# Designing a minibinder against FliL

A methionine in a loop of the flagellar protein FliL, just ahead of a strand, touches two helices of a 72-residue minibinder at once. Around it, the target offers nonpolar side chains, exposed backbone and, further along, a cluster of charges.

Target sequence: MTKKSLFAGLLLIISQIFSPAIHAEEEVAPQMGYFTLAPDLTTNFVTTGKKLGYIQIRVDILVADNRDLPQLERHNPQIRNALVEVLGQQPEQRIKSLAGREEIRKECLTAINELLLAETGKTLAVDLLFTKYIYQ

Starting binder: MIEKLMKMIKKAKTEKEFKALQKMIKKLLKEYENGGDDDMDTENIIRMLKFALLNVEKQIESLRKAKAKKAQ

Co-folded model of the target and the binder:
């Protein structure tokens, strides 16, 4: 049995499997992914005193389809700006409370998805995690 | 742990492999949710486990649909 004969048999078998030309073939479920916003985001917030507060965050954005990660990377500057804007609107008490952090996380997720919808046509972010959240 | 889990999900190809991952993820979720810790690291682990569970369950459903189509 020659290698060409084996190859020809294999090709015929493969073409038989693909013969239906199912355009709506079984959907291969996409693999999930996450995007880490780098570098960490640092910004100021207003305190009750005369000094500005500082907050440093690290953000992971979860996507259902890892093929969308390049879109997040492409829009990194706009994503960062949206997060700075959300944080800049927050009073000190919200930033420093556990309940406030969760509210801010949800607002960040909404802001990112509004941006991604406008830029890409889809709300690509499934969830957003703070993996660092340090204030002083 | 989460990185190892994500690698295992990436490598899995069969329904049996995804079902084993599903059982492991559900067990881990139960342990972390029952642990009573409410720090940020625990919250993130739980969110990542729930996210991984959803992905694994989608993979199982996709494989079942493909199997049902071929059986027709």
């Amino acid at each position: 049995m020659t290698k060409k004969s084996l190859f020809a048999g294999l090709l015929l078998i493969i073409s038989q499997i693909f013969s239906p030309a199912i355009h709506a073939e079984e959907e291969v479920a996409p693999q999930m992914g996450y995007f880490t916003l780098a570098p960490d985001l640092t910004t100021n917030f207003v305190t009750t005193g005369k000094k500005l507060g500082y907050i440093q965050i690290r953000v992971d954005i979860l996507v259902a389809d890892n093929r969308d990660l390049p879109q997040l990377e492409r829009h990194n500057p706009q994503i960062r700006n949206a997060l700075v804007e959300v944080l800049g609107q927050q009073p000190e008490q919200r930033i420093k409370s556990l309940a406030g952090r969760e509210e801010i996380r949800k607002e960040c997720l909404t802001a990112i998805n509004e941006l991604l919808l406008a830029e890409t046509g889809k709300t690509l972010a499934v969830d957003l995690l703070f993996t660092k959240y340090i204030y002083q | 742990m989460i990185e190892k889990l994500m690698k295992m999900i990436k490598k899995a190809k069969t329904e049996k492999e995804f079902k084993a991952l599903q059982k492991m993820i559900k067990k881990l979720l139960k342990e972390y949710e029952n642990g009573g810790d409410d720090d940020m690291d625990t919250e993130n682990i739980i969110r990542m486990l729930k996210f991984a569970l959803l992905n694994v369950e989608k993979q199982i459903e996709s494989l079942r649909k493909a199997k049902a189509k071929k059986a027709q």

Every structure and binding verdict here is computed rather than measured. Each round makes substitutions in the baseline, the best design so far.

## Arginine 47 to proline

What's the verdict on changing the binder's arginine 47 to proline?

Prediction: Unfavourable, with far weaker binding. Arg47, in the binder's third helix, forms salt bridges with target Glu102 and Asp127 and rests against Leu129. Proline removes the charge and probably disrupts the helix, but the variant cannot be reliably placed on FliL.

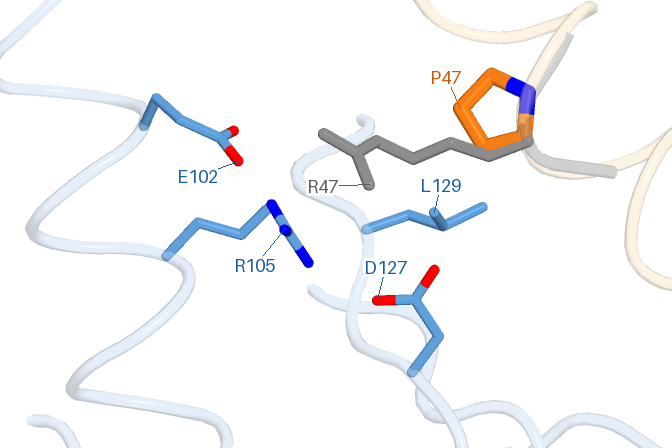
Arginine 47 (gray) to proline (orange), overlaid on the earlier pose, with target Glu102, Arg105, Asp127 and Leu129 in blue. The close-ups each come from a single predicted structure, whose polar contacts are dashed; the description keeps to bonds found in a majority of the models.

## Arginine 47 to valine, phenylalanine 51 to leucine

Is the binder tighter or looser after changing arginine 47 to valine and phenylalanine 51 to leucine?

Prediction: Much looser. Valine cannot make Arg47's salt bridges, and leucine is smaller than the ring lying against target Met32, Leu62, Val63 and Val126. No dependable pose emerges, and either substitution could be responsible.

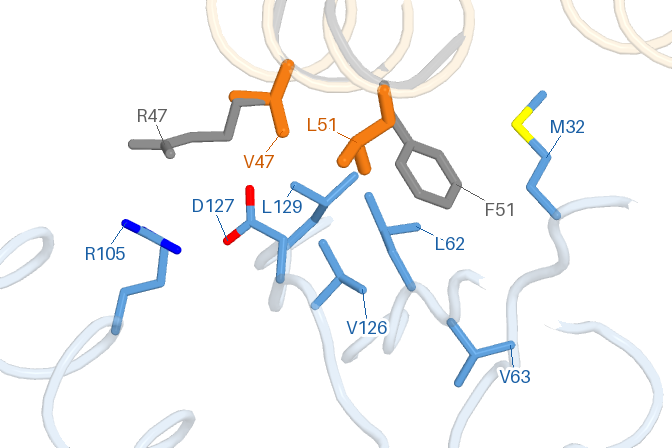
Arginine 47 to valine and phenylalanine 51 to leucine, overlaid on the earlier pose near target Met32, Leu62 and Asp127.

## Asparagine 44 to serine

Would asparagine 44 to serine make a stronger or a weaker candidate?

Prediction: Weaker, it seems. Both residues hydrogen-bond from the third helix to the backbone of target Phe130, but only asparagine also touches Leu129. Serine may be too short to do both.

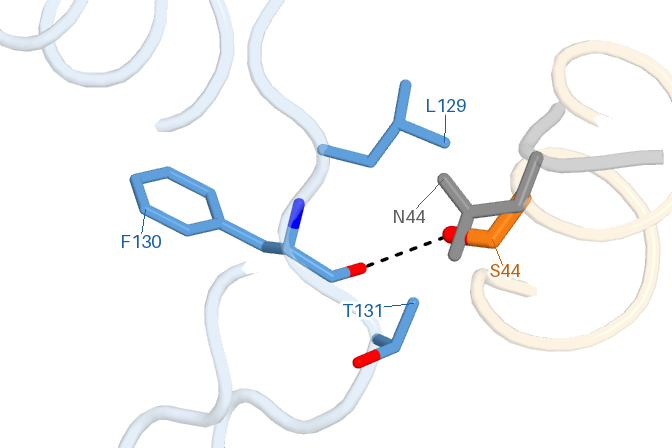
Asparagine 44 to serine, with target Leu129, Phe130 and Thr131.

## Alanine 52 to methionine

Should the alanine 52 to methionine variant bind worse than the baseline?

Prediction: No, it should bind better. Alanine in the third helix only grazes target Met32, whereas methionine settles against it. The binder shifts, bringing its Ile9 onto Met32 and its Met6 onto target Tyr34. Burying more nonpolar surface probably helps, and Met52 joins the baseline.

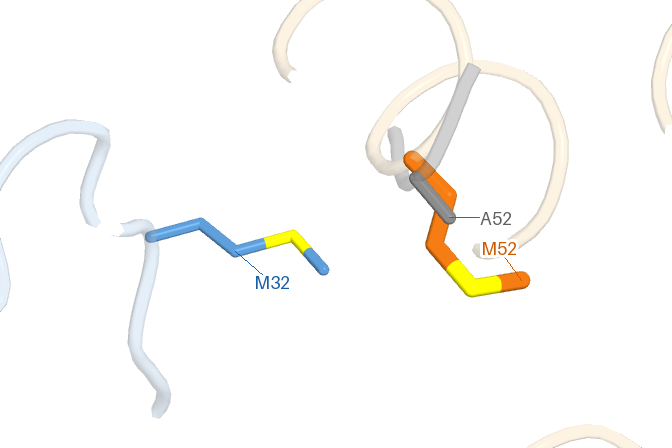
Alanine 52 to methionine, with target Met32.

## Phenylalanine 51 to tyrosine

Does phenylalanine 51 to tyrosine compromise binding?

Prediction: Yes, it does. Tyrosine still meets target Met32, Leu62 and Val63 and adds hydrogen bonds to the backbone of Gly33 and Val63, but loses Val126. Those bonds may not repay the cost of stripping water from a hydroxyl in this greasy patch.

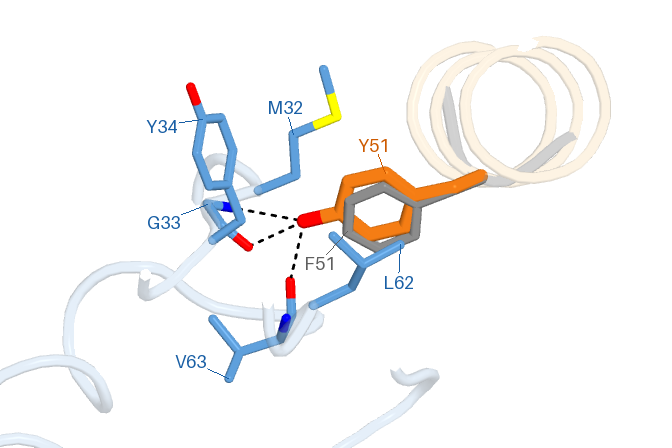
Phenylalanine 51 to tyrosine near target Met32, Gly33, Leu62 and Val63, with the old binder overlaid on the new pose.

## Methionine 40 to serine

Is the methionine 40 to serine variant the better binder?

Prediction: No, it is far worse. Met40, in the third helix, spreads across target Arg101 and the stretch from Phe130 to Tyr133. Serine offers only a hydrogen bond to Arg101, the pose moves, and binder Glu43 loses its salt bridge to that arginine. A small polar residue seems a poor replacement for the packing.

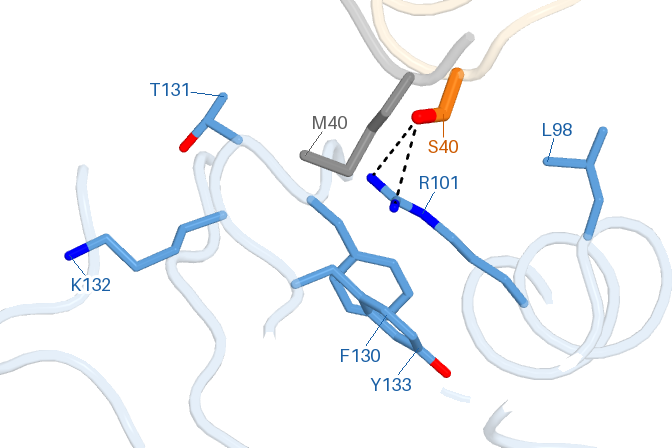
Methionine 40 to serine, with target Arg101 and Phe130 through Tyr133.

## Lysine 10 to leucine

What's the verdict on lysine 10 to leucine?

Prediction: Favourable, as binding improves. Lysine in the first helix hardly reaches target Gln31, while leucine nestles against it. Binder Asn55 and the backbone of Ile9 gain hydrogen bonds to Gln31, and Asn55 also bonds to the backbone of target Met32. Leucine may help seat this loop, and it is carried forward.

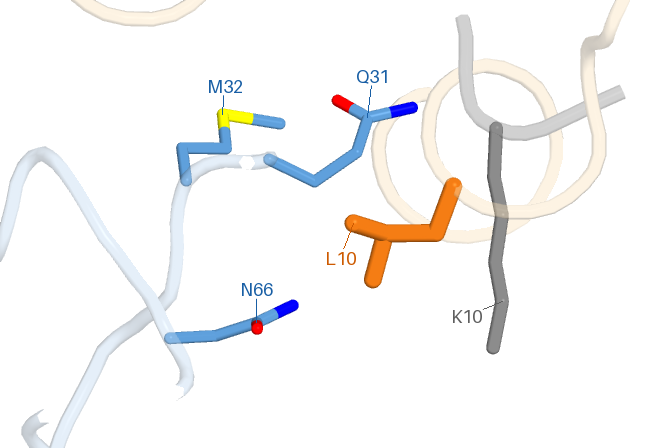
Lysine 10 to leucine, with target Gln31, Met32 and Asn66.

## Leucine 10 to phenylalanine

Relative to the baseline, does leucine 10 to phenylalanine give a tighter or a looser binder?

Prediction: Looser. The ring reaches target Met32 as well as Gln31, but binder Ile9 loses its backbone hydrogen bond to Gln31, and binder Gln59 loses its packing there. The extra bulk may unsettle the loop, and Leu10 stays.

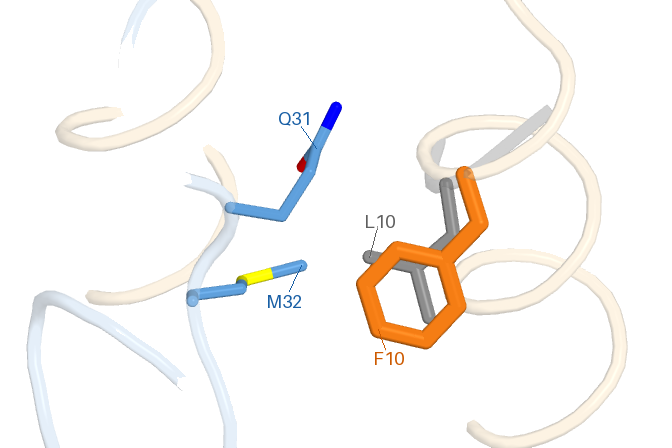
Leucine 10 to phenylalanine near target Gln31 and Met32, with the old binder overlaid on the new pose.

## Lysine 69 to arginine

Would lysine 69 to arginine strengthen or weaken the candidate?

Prediction: Neither; it seems equivalent. Near the end of the third helix, both residues carry a positive charge and neither makes lasting contact with FliL. The baseline keeps lysine.

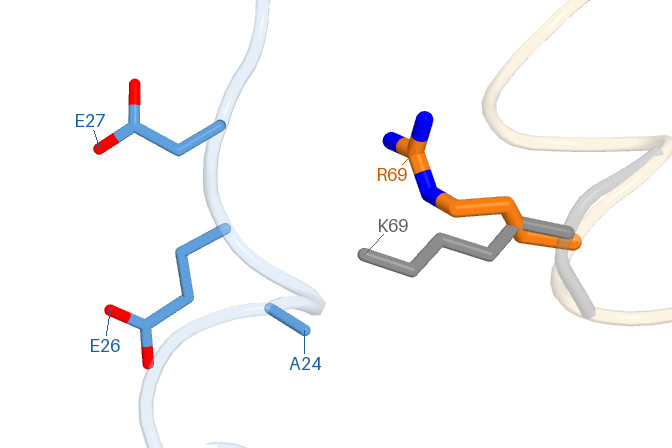
Lysine 69 to arginine, with target Ala24, Glu26 and Glu27.

## Methionine 6 to tyrosine, methionine 40 to leucine

Should methionine 6 to tyrosine, together with methionine 40 to leucine, make binding worse?

Prediction: No, it should improve. Tyr6, in the first helix, keeps the contacts with target Met32 and Tyr34 and adds Gly33, while binder Glu3 gains a hydrogen bond to Tyr34. Leu40 holds onto target Arg101 but gives up Phe130 through Tyr133. Both substitutions enter the baseline, and neither can be credited alone.

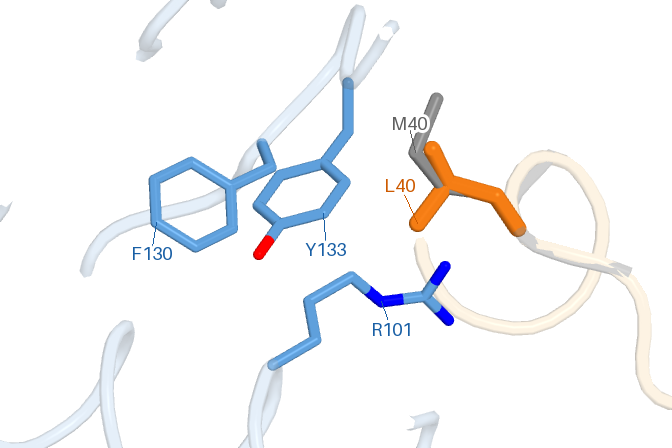
Methionine 40 to leucine near target Arg101, Phe130 and Tyr133, with the old binder overlaid on the new pose.

## Leucine 54 to alanine

Does leucine 54 to alanine compromise binding?

Prediction: Yes, binding weakens. Neither residue steadily touches FliL, so direct contacts do not explain this. Elsewhere, hydrogen bonds to target Tyr34 and Gln31 disappear, suggesting that Leu54 supports the interface indirectly from the third helix.

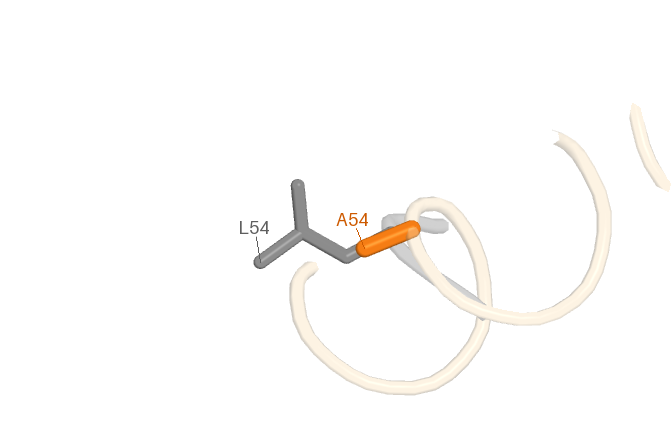
Leucine 54 to alanine, with no target residue near enough to draw.

## Tyrosine 6 to tryptophan, leucine 40 to valine

Do tyrosine 6 to tryptophan and leucine 40 to valine yield a better binder?

Prediction: No, a much worse one. Tryptophan still covers target Met32, Gly33 and Tyr34, and valine still meets Arg101. However, binder Glu3 loses its hydrogen bond to Tyr34, Ile9 its contact with Met32, and Glu43 its salt bridge to Arg101. The larger ring, valine's short branched shape or both could be at fault.

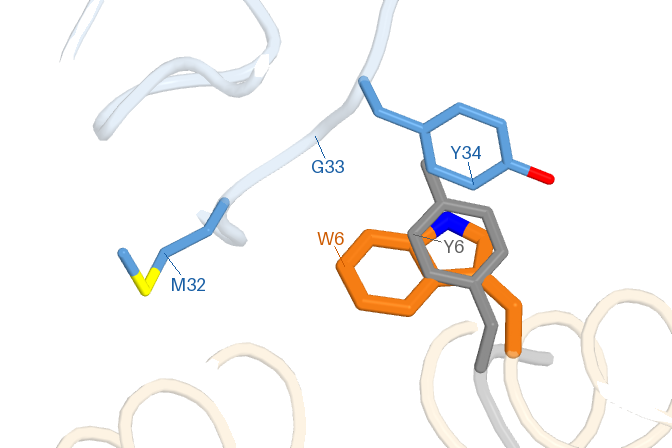
Tyrosine 6 to tryptophan, with target Met32, Gly33 and Tyr34.

## Serine 62 to alanine

What's the verdict on serine 62 to alanine?

Prediction: Neutral, with binding about the same. Ser62, late in the third helix, touches target Ala29 and hydrogen-bonds to its backbone, whereas alanine merely brushes it. This outlying bond appears dispensable, though the baseline retains serine.

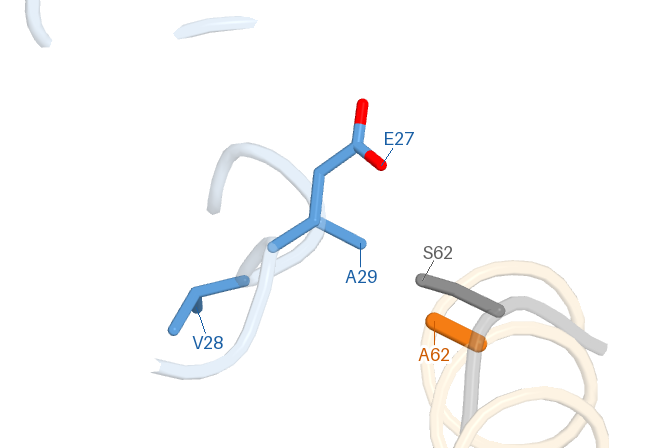
Serine 62 to alanine, with target Glu27, Val28 and Ala29.

## Tyrosine 6 to phenylalanine, serine 62 to alanine

Is binding tighter or looser with tyrosine 6 to phenylalanine plus serine 62 to alanine?

Prediction: Neither; it roughly matches the baseline. Phenylalanine covers target Met32 through Tyr34 as tyrosine does, and alanine touches Ala29 without serine's hydrogen bond. The pose shifts, breaking binder Glu3's bond to Tyr34 but bringing binder Leu10 onto Met32. Gains and losses may cancel, and neither substitution is kept.

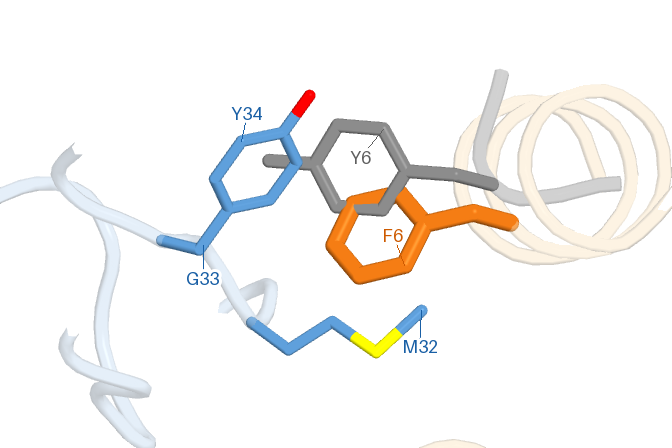
Tyrosine 6 to phenylalanine, with target Met32, Gly33 and Tyr34.

## Lysine 70 to alanine

Would lysine 70 to alanine give a stronger or a weaker candidate?

Prediction: Neither; it looks comparable. At the tip of the third helix, neither residue holds a contact with FliL. A new salt bridge from binder Lys69 to target Glu26 brings no evident benefit, and Lys70 stays.

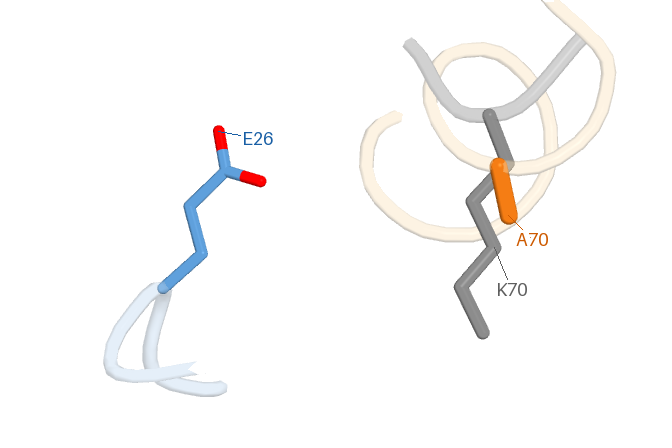
Lysine 70 to alanine, with target Glu26.

## Glutamine 59 to glutamate

Should the glutamine 59 to glutamate variant bind worse than the baseline?

Prediction: Yes, far worse. From the third helix, Gln59 hydrogen-bonds to the backbone of target Ala29 and Pro30 and leans on Ala29 and Gln31. Glutamate only skims this loop, probably because it lacks the amide needed to donate to backbone carbonyls. Hydrogen bonds to Gln31 and binder Arg47's salt bridge to target Asp127 also go.

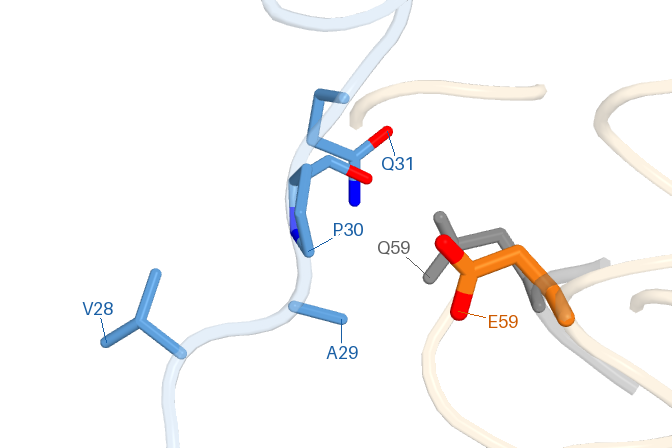
Glutamine 59 to glutamate, with target Val28 through Gln31.

## Leucine 40 to glutamine

Does leucine 40 to glutamine compromise binding?

Prediction: Yes, binding suffers. Glutamine keeps leucine's contact with target Arg101 and adds a hydrogen bond to it, yet binder Glu3, Met8 and Ile9 lose interactions elsewhere. As with serine, a polar group seems less useful here than nonpolar bulk.

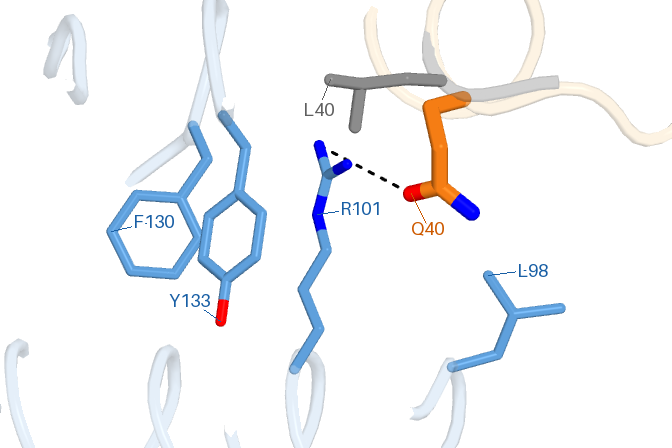
Leucine 40 to glutamine, with target Leu98, Arg101, Phe130 and Tyr133.

## The resulting design

The best design combines methionine 6 to tyrosine, lysine 10 to leucine, methionine 40 to leucine and alanine 52 to methionine. It is predicted to bind far better than the start, with a confidently modelled interface.

Final binder: MIEKLYKMILKAKTEKEFKALQKMIKKLLKEYENGGDDDLDTENIIRMLKFMLLNVEKQIESLRKAKAKKAQ

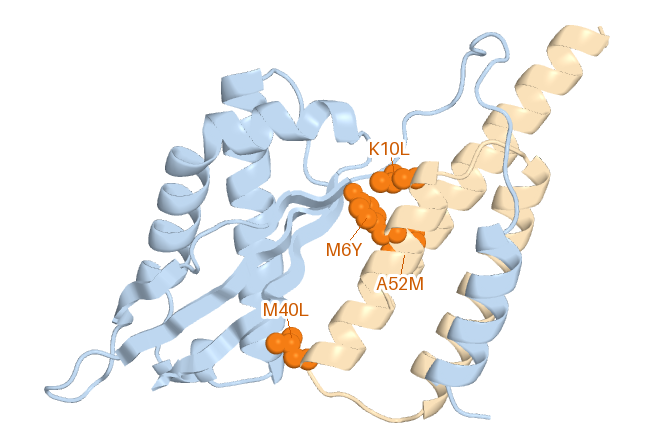
The final complex, with FliL pale blue, the binder pale orange and the substituted side chains as orange spheres.

## What does FliL want from a binder?

The predictions favour nonpolar cover around target Gln31 and Met32, supplied by binder Met52, Phe51 and a medium-sized Leu10. Tyrosine and phenylalanine both appear to suit binder position 6, although each is tested only alongside another substitution. Binder Gln59 and Asn55 offer neutral amides to the same loop, and Leu54 seems to help indirectly.

At the charged end of the site, the predictions favour keeping binder Arg47 against target Glu102 and Asp127, and binder Asn44 against the backbone of target Phe130. Beside target Arg101, they favour a sizeable nonpolar residue at binder position 40, with Glu43 supplying a salt bridge. Binder positions 62, 69 and 70 tolerate the substitutions tried.

They argue against proline at binder position 47, a negative charge at 59, polar residues at 40, a hydroxyl on the ring at 51, phenylalanine at 10 and shortened side chains at 44 or 54. At positions 40 and 51, nonpolar fit appears to be worth more than an added hydrogen bond.